# Side-chain changes in a minibinder against NADH-quinone oxidoreductase

The starting design was a helical, 90-residue minibinder modelled against NADH-quinone oxidoreductase, or possibly one domain of it, from an unclassified member of the Elusimicrobiota.

Target sequence: MNPMIEQIQSKFPQAVTKIYEHNARRIYVDVKPEHIAAVAGFIYNDLSFRYVIASGIDTPEAIEILYHFSHDSTGLMLSVRAAIADKEKPAIGSLTSVIKGISWIEREIHELLGVDFTGHPNLKHLLLTDDWPQGDYPLRHDNKRK

Starting design: GKLRELVARLRDLLMLVEYIDDDDEEEIEEYFKEAAKTAKQILKELKKHKISSALYKRLEQIVRQMDDDNDMEPWAKHFFNLVNSILRNQ

A model of the two together, with the target as the first chain:
């Protein structure tokens, strides 16, 4: 197991639910959503990973957010997945206080998938118009776009 | 149509990369170069569709990041997710 992944698991044994080492350069770590800020903060600040981008995905069982980090000196790509099971009122803590520059992707995921990023200073629309219907999330499978 | 074919091709490229030996960096790079080329073709096709200029600019920015970032895979997957969901919800 990669030593940096061992540090994450050791420091957050209650938060880390799965580790998948796809190969030496790509590792995926599942984290309980309520612990995402602590885990991402450790990765970003203590392990000195570079934040790349995050993506939101609507799946049958959950709305998933994948936070992608790169350790440039080793070439390791670390993807942290938080699965939000409550698709009716999806919420997760904002990482704006932890990762500078993550505000824009949280706004994008919020407007396109309906995720409430608690503590975010400004969850206004980025890509959609302000009069876009509330509850109409273009990236959700249950979107009523007719 | 042509847009849906291009999006399916991008999906297949991103899936196939998962099966390449992690020591074969040259083959991995070739697949990501093809993914970037496919994404640029998708952008050209999207000009024929009614999408907001803000959304088009965002997609264009993501494609540029695929060329500029050494770690293009997260950007390519993000591009695919956005376009695929736009098509499903159009």
């Amino acid at each position: 197991m990669n030593p940096m992944i061992e540090q994450i698991q050791s420091k957050f044994p209650q938060a880390v639910t799965k580790i998948y080492e796809h190969n030496a350069r790509r590792i995926y770590v599942d984290v309980k959503p309520e612990h995402i800020a602590a885990v991402a903060g450790f990765i970003y600040n203590d392990l000195s990973f570079r934040y790349v981008i995050a993506s939101g995905i609507d799946t049958p069982e959950a709305i998933e957010i994948l936070y992608h980090f790169s350790h440039d000196s080793t070439g390791l790509m670390l993807s942290v997945r938080a699965a939000i099971a409550d698709k009716e009122k999806p919420a997760i803590g904002s990482l704006t206080s932890v990762i500078k520059g993550i505000s824009w992707i949280e706004r994008e995921i919020h407007e396109l998938l309906g995720v409430d990023f608690t503590g975010h200073p400004n969850l206004k629309h980025l890509l959609l118009t302000d009069d876009w219907p509330q509850g109409d999330y273009p990236l959700r499978h249950d979107n009523k776009r007719k | 149509g042509k847009l849906r074919e291009l999006v399916a091709r991008l999906r297949d490229l991103l899936m196939l990369v998962e099966y390449i030996d992690d020591d074969d960096e040259e083959e991995i790079e070739e697949y990501f170069k093809e993914a970037a080329k496919t994404a640029k073709q998708i952008l050209k096709e999207l000009k024929k569709h009614k999408i907001s200029s803000a959304l088009y600019k965002r997609l264009e920015q993501i494609v540029r990041q695929m060329d500029d970032d050494n770690d293009m895979e997260p950007w390519a997957k993000h591009f695919f997710n956005l376009v695929n969901s736009i098509l499903r919800n159009q």

The binder sat mainly on helix 4. Its Pro74 and Trp75 lay against target strand residues Val52, Ile53, His68 and Met77, while its His78 hydrogen-bonded to target Ser55 and Glu108. From helix 3, Arg58 also reached target Glu108, and acidic binder residues paired with target Arg26 and Arg50. Every structure here, and every gain, loss or tie, was computed rather than measured.

Each candidate was made from the best design so far, called the parent, and compared with it. Changes always refer to the binder, and target residues are identified as such.

## Candidate 1: Leu55Tyr

Leu55, on helix 3, only grazed target Leu127. With tyrosine there, the candidate ranked higher and became the parent. The ring settled against that leucine, suggesting that a larger side chain closed a gap. Elsewhere, Asp71 gained contact with target Val52, while Glu18 lost its salt bridge to target Arg26.

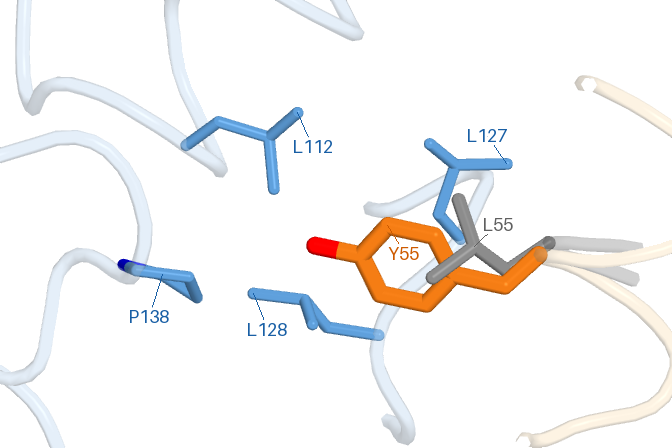
Leu55Tyr, with the old side chain gray, the new one orange, and target Leu112, Leu127, Leu128 and Pro138 blue. The close-ups each come from a single predicted structure, whose polar contacts are dashed; a bond that most other predictions lack is treated as absent in the text.

## Candidate 2: Lys77Ile

Isoleucine replaced Lys77, a helix 4 residue that brushed target Tyr28. The predicted effect was negative, and the parent stayed. Ile77 found no lasting partner, and contact with target Val52 passed from Asp71 to Pro74. A short, branched side chain may have lacked the reach or polarity this site favored.

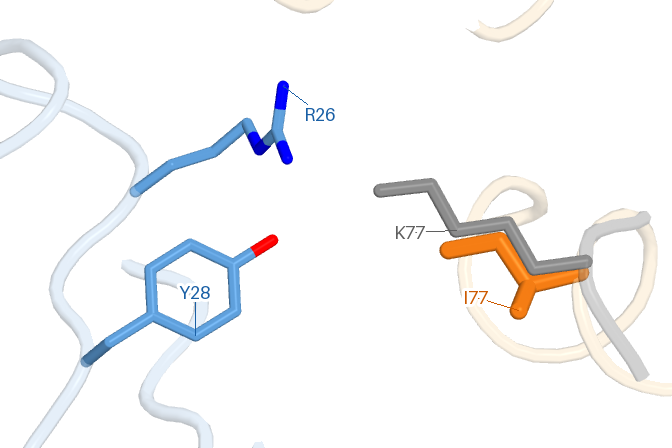
Lys77Ile beside target Arg26 and Tyr28.

## Candidate 3: Ser52Phe + His78Val + Ser85Val

Loop residue Ser52 skimmed target Leu127. On helix 4, His78 lay against target Ile53 and hydrogen-bonded to target Ser55 and Glu108, while Ser85 touched target Leu139. The candidate ranked far lower and was dropped. It could not be placed reliably on the target. Valine cannot make histidine's side-chain hydrogen bonds, a plausible cause, though any of the changes could have contributed.

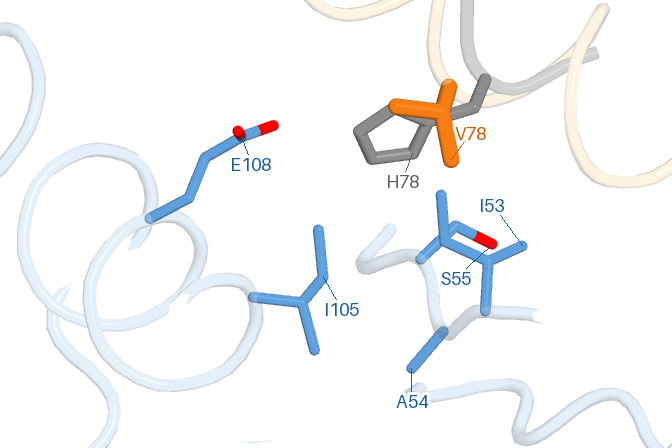
His78Val with target Ile53, Ser55 and Glu108.

## Candidate 4: Leu16Arg + Tyr19Asp + Ser85Gln

Leu16 and Tyr19, on helix 1, had no stable target partners, and Ser85 rested on target Leu139. This combination was predicted to bind better and became the parent.

The binder shifted. Gln85 hydrogen-bonded to the backbone of target Gly56 and Asp58 and lay against target Ile57 and Leu139. Asp19 bonded to target His22, Glu18 gained contacts with target Asn23, Arg26 and Tyr28, and Arg16 remained free. Glutamine's longer reach probably helped, but its share of the gain was not isolated.

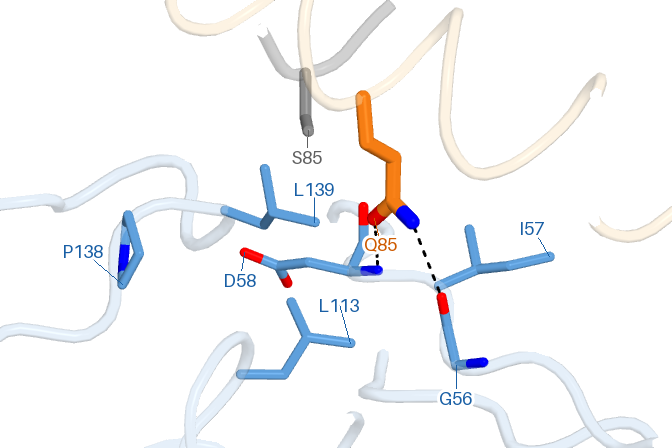
Ser85Gln among target Gly56, Ile57, Asp58 and Leu139.

## Candidate 5: Arg58Ala + Gln85Leu + Asn89Asp

Arg58 formed a salt bridge with target Glu108 and leaned on target Trp104 and Leu127. Gln85 held its backbone bonds, and Asn89, near the end of helix 4, bonded to the backbone of target Pro138, Leu139 and Arg140. The candidate underperformed badly in silico and was discarded.

In a shifted pose, Ala58 hardly reached target Leu127, Leu85 met target Leu112, and Asp89 paired with target Arg145. These contacts apparently could not replace the lost polar network.

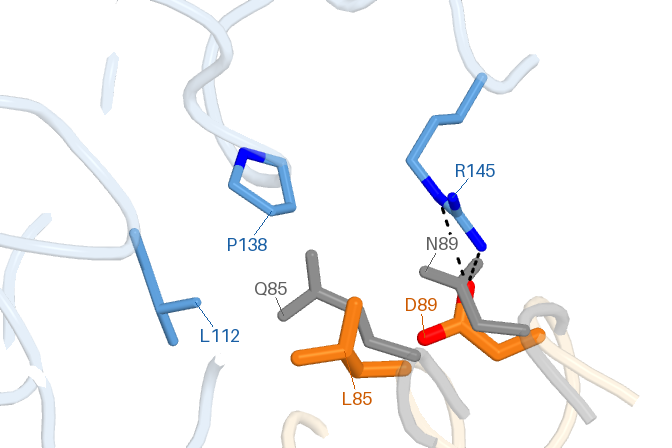
Gln85Leu and Asn89Asp with target Leu112, Pro138 and Arg145, the old binder overlaid on the new pose.

## Candidate 6: Arg88Phe

On helix 4, Arg88 hydrogen-bonded to target His141 and the backbone of target Leu139. Phenylalanine had a strongly negative predicted effect and was not kept. The ring made no persistent contact, and both Gln85 and Asn89 lost some bonding to the target backbone. Arginine therefore seemed to steady this whole end of the helix.

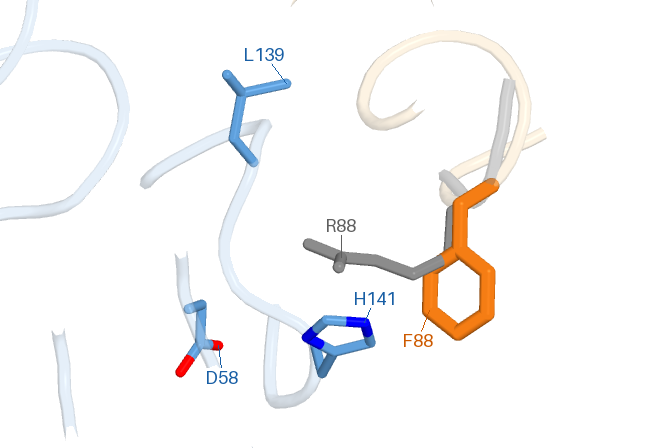
Arg88Phe near target Asp58, Leu139 and His141.

## Candidate 7: Ile20Ala

Ile20, in the loop after helix 1, made a backbone hydrogen bond with target Arg25. The alanine version outperformed the parent in silico and replaced it. The backbone bond survived, and Asp22 gained a salt bridge to the same arginine. Trimming the side chain may have let the loop settle, improving a neighbor's contact.

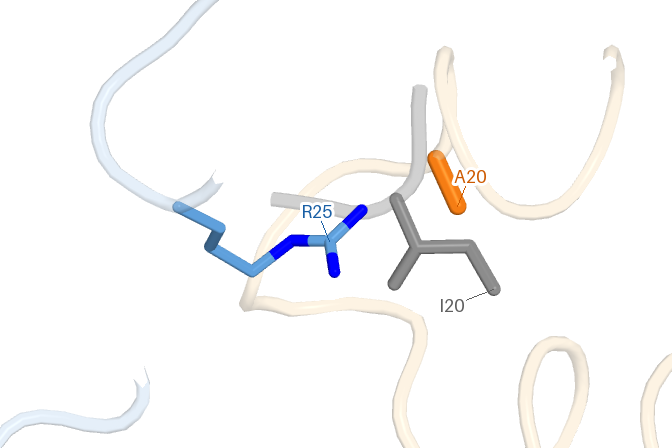
Ile20Ala beside target Arg25.

## Candidate 8: His78Asn

His78 now hydrogen-bonded to the backbone of target Ala54 as well as to target Ser55 and Glu108, while still touching target Ile53. With asparagine, the design was predicted to bind far worse, so histidine stayed. No dependable binding arrangement emerged. This lone change suggested that polarity was insufficient without the ring's reach and shape.

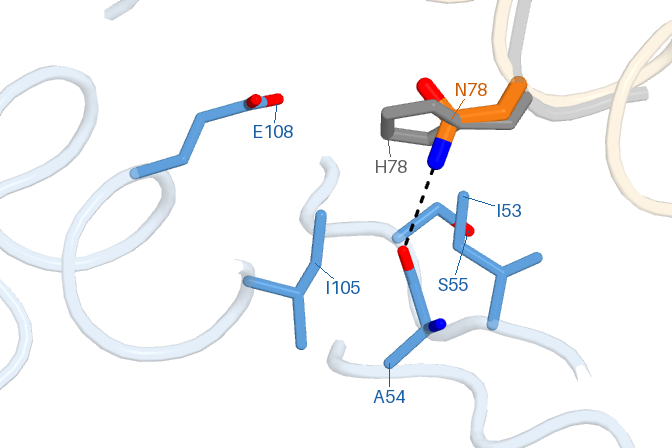
His78Asn with target Ile53, Ala54, Ser55 and Glu108.

## Candidate 9: Ser52Leu + Glu60Gln + Leu82Tyr

Neither Ser52 nor Glu60, on helix 3, consistently touched the target. Leu82, on helix 4, lightly met target Glu108, Leu112 and Leu139. The candidate ranked lower and was set aside.

Tyr82 hydrogen-bonded to target Glu108 and pressed against target Leu139, but binder Ala54 and Asn89 lost their packing against target Leu127 and Leu139, respectively. The larger ring may have displaced useful contacts, although it was never tested alone.

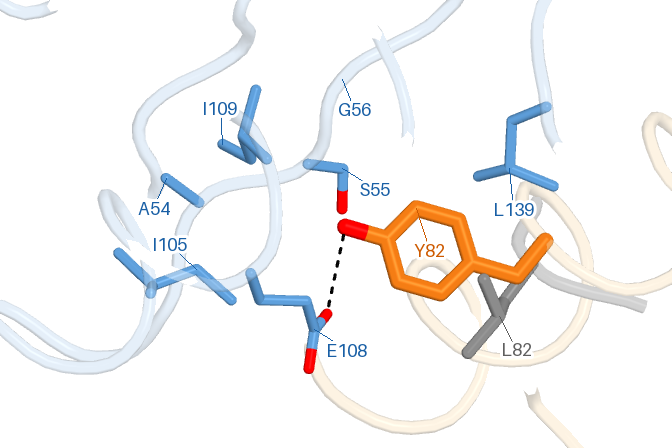
Leu82Tyr among target Ser55, Ile105, Glu108 and Leu139.

## Candidate 10: Ser52Leu + Lys77Ile + Leu82Tyr

In the parent, Ser52 was free and Leu82 loosely engaged. Lys77 hydrogen-bonded to target Tyr28 and touched target Met77, close to the like charge of target Arg26. The predicted effect was strongly negative, and nothing was carried forward.

Leu52 found no partner, Tyr82 again bonded to target Glu108, and the same packing was lost as in candidate 9. Ile77 retained only target Met77, so losing lysine's hydrogen bond plausibly deepened the drop.

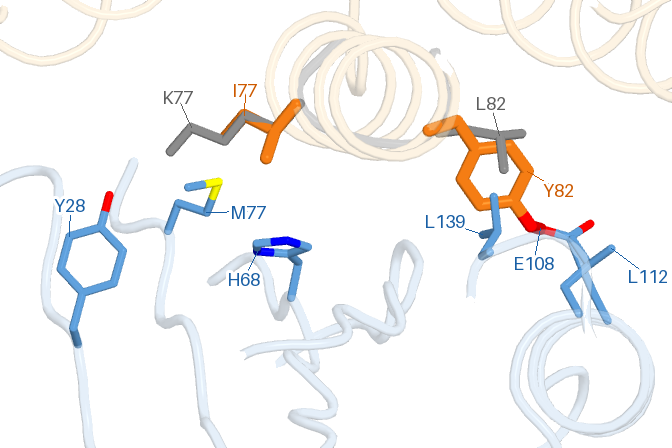
Leu82Tyr and Lys77Ile with target Tyr28, Met77, Glu108 and Leu139.

## Candidate 11: Val17Gln + Arg58Lys + His78Thr

Val17, on helix 1, made a backbone hydrogen bond with target Arg25, while Arg58 and His78 both held target Glu108. Ranking far below the parent, this candidate was rejected. Its position on the target was uncertain. Shortening both partners of that glutamate may have undone the central contacts, and candidate 8 made histidine's loss a likely contributor.

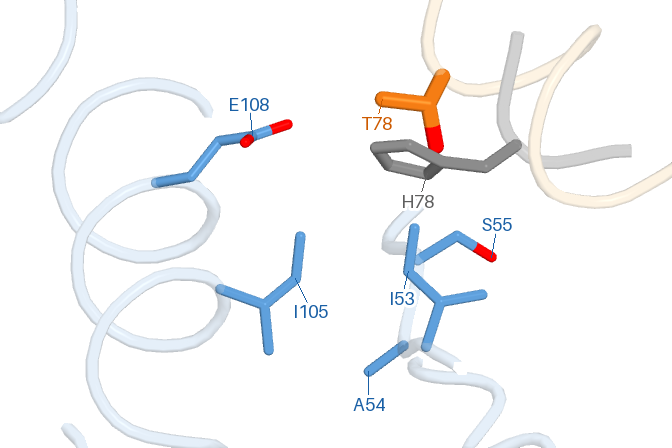
His78Thr with target Ile53, Ser55 and Glu108.

## Candidate 12: Pro74Ala

Early in helix 4, Pro74 nestled against target Val52, His68 and Met77. Alanine left the ranking about the same, and the parent was retained. Ala74 still touched target Val52 and His68, so a small nonpolar side chain seemed sufficient without proline's ring.

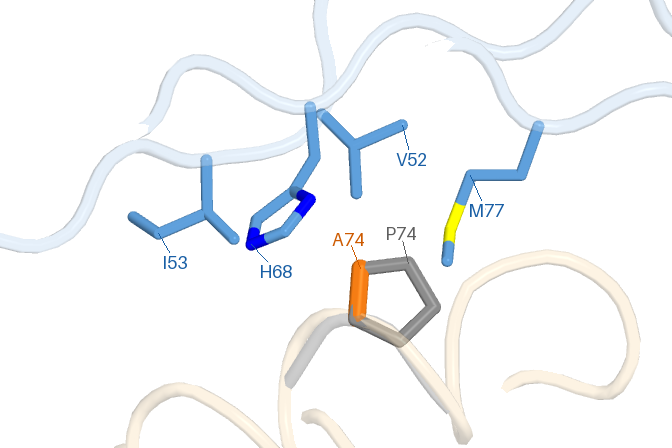
Pro74Ala beside target Val52, His68 and Met77.

## Candidate 13: Glu18Arg + Asp19Pro + Tyr55Trp

Glu18 lay against target His22 and Arg26 and hydrogen-bonded to target Asn23 and Tyr28. Asp19 bonded to target His22, while Tyr55 now only skirted target Leu112, Pro138 and Leu139. Predicted binding was much worse, and the parent stood.

Arg18 scarcely reached target His22, Pro19 made a backbone bond with target Asn23, and Trp55 met target Leu112 and Leu127. Val17, Ala20 and Asp22 all lost bonds to target Arg25. Added positive charge near target arginines, or proline's backbone constraint, may have disturbed this edge.

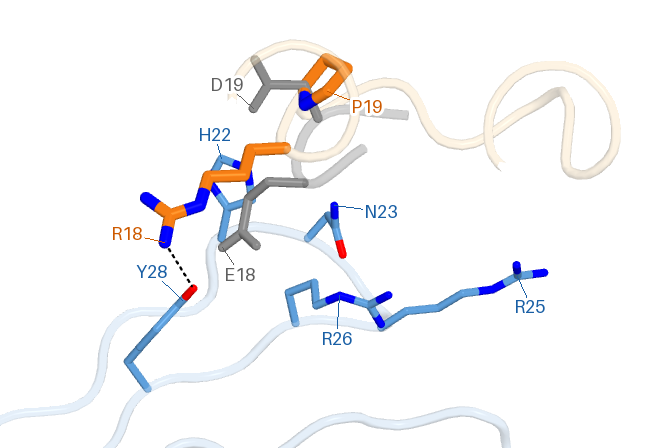
Glu18Arg and Asp19Pro with target His22, Asn23, Arg25, Arg26 and Tyr28.

## Candidate 14: Asn81Leu

Asn81, midway along helix 4, rested against target Ile57. The leucine version underperformed in silico and was dropped. Leu81 touched the same residue, so the contacts did not explain the loss.

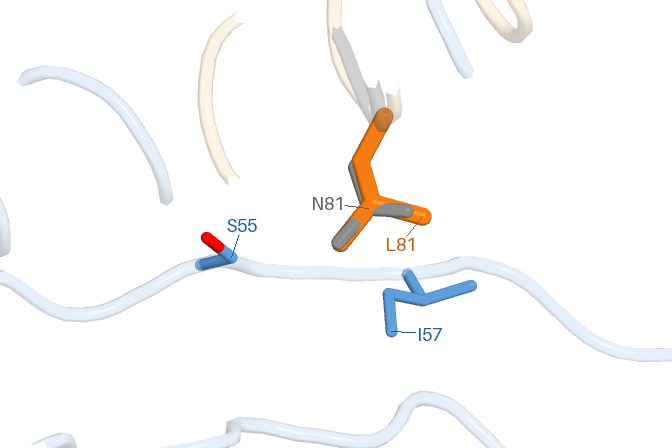
Asn81Leu beside target Ser55 and Ile57.

## Candidate 15: Arg58Val + His78Phe + Asn89Ser

Arg58 and His78 converged on target Glu108, and Asn89 bonded to the backbone of target Pro138 and Arg140. These changes ranked far lower together and were discarded. No trustworthy complex was predicted. Phenylalanine kept a ring but lacked histidine's hydrogen-bonding nitrogens, and valine removed a charge, so several losses probably combined.

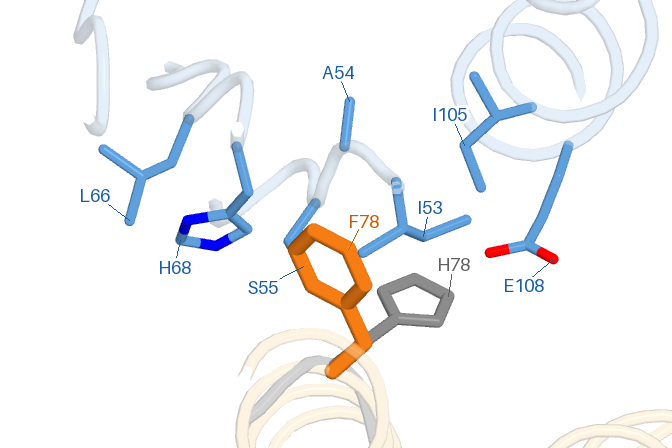
His78Phe, overlaid on the parent's pose, with target Ile53, Ser55, His68 and Glu108.

## Candidate 16: Tyr55Phe + Glu73Pro + Asn89Lys

Tyr55 made only glancing contacts, and Asn89 held the target backbone at Pro138 and Arg140. Glu73, early in helix 4, formed a salt bridge with target Arg26 and touched target Met77. The predicted effect was large and negative, leaving the parent in place.

Phe55 met target Leu112 and Leu128, and Lys89 kept the backbone bonds while also reaching target Asn143. However, Pro73 merely brushed target Arg26, and Gln85 and Arg88 lost some backbone bonding. Those losses probably outweighed the additions.

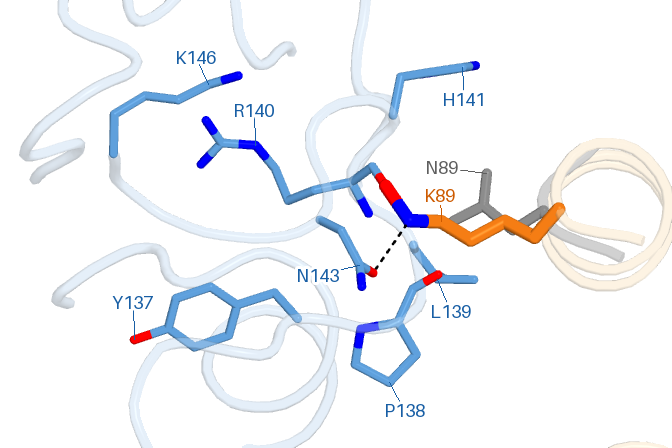
Asn89Lys among target Pro138, Leu139, Arg140 and Asn143.

## Candidate 17: Lys77Phe

Phenylalanine replaced the lysine that bonded to target Tyr28 near target Arg26. The candidate was predicted to bind worse and was not adopted. Phe77 lay against target Ser55, Ile57 and Leu66 instead, while Ala20 lost its bond to target Arg25. As with isoleucine, removing a seemingly awkward charge brought no net benefit, perhaps because lysine's flexible, polar end suited the site.

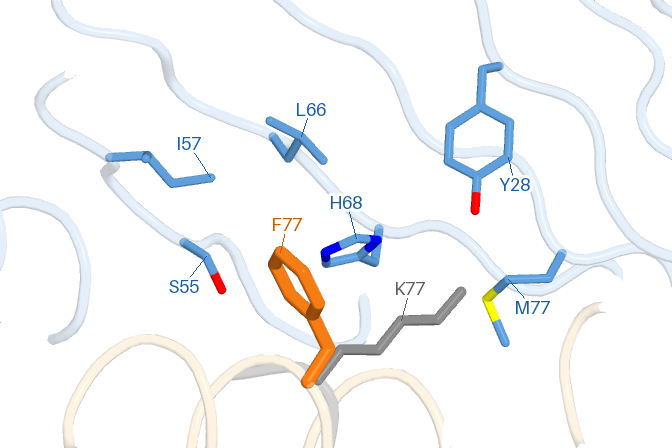
Lys77Phe with target Tyr28, Ser55, Ile57 and Leu66.

## Candidate 18: Glu73Gln

Glu73, paired with target Arg26 and touching target Met77, became a neutral residue of similar size. The candidate ranked far lower, so glutamate stayed. Gln73 hydrogen-bonded to target Arg26, while Asp71 left target Arg50 to form a salt bridge there. The negative charge thus appeared important for keeping both target arginines paired.

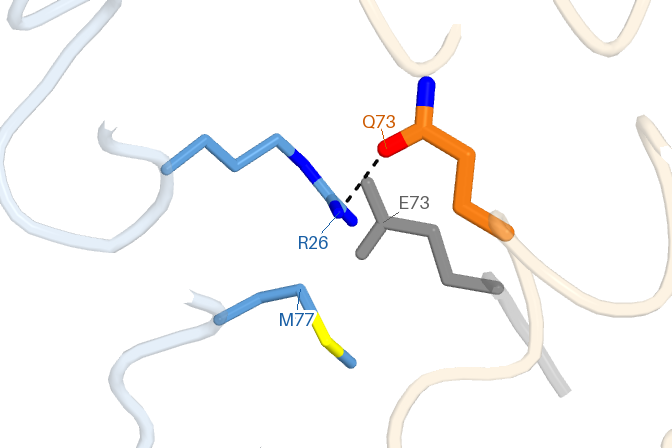
Glu73Gln beside target Arg26 and Met77.

## The final design

Candidate 7 was the best overall and ranked far higher than the start, with a confidently predicted interface. It carried Leu16Arg + Tyr19Asp + Ile20Ala + Leu55Tyr + Ser85Gln.

Final sequence: GKLRELVARLRDLLMRVEDADDDDEEEIEEYFKEAAKTAKQILKELKKHKISSAYYKRLEQIVRQMDDDNDMEPWAKHFFNLVNQILRNQ

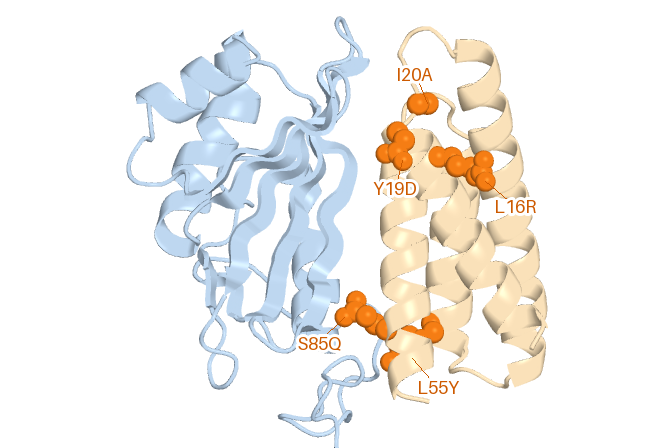
The final complex, with the target pale blue, the binder pale orange, and side chains that differ from the start as orange spheres.

## What this target wanted from a binder

The predictions favored an interface carried by helix 4. At its center, His78 linked target Ser55 and Glu108, supported by Arg58 from helix 3. One end wanted a negative charge at position 73, facing target Arg26, and accepted proline or alanine at 74. The other favored Arg88, with the amides of Gln85 and Asn89 also bonding to the target backbone.

Around this core, the predictions preferred tyrosine to leucine at binder position 55 and alanine to isoleucine at 20. Acidic residues at 18, 19 and 22 appeared to suit the target's His22 to Arg26 stretch, though none was tested alone.

The changes to avoid were replacing His78, neutralizing Glu73, and putting the tested hydrophobic residues at 77, 81 or 88, with tyrosine at 82 also suspect. Overall, the predictions favored keeping well-placed hydrogen bonds and salt bridges over trading them for nonpolar bulk.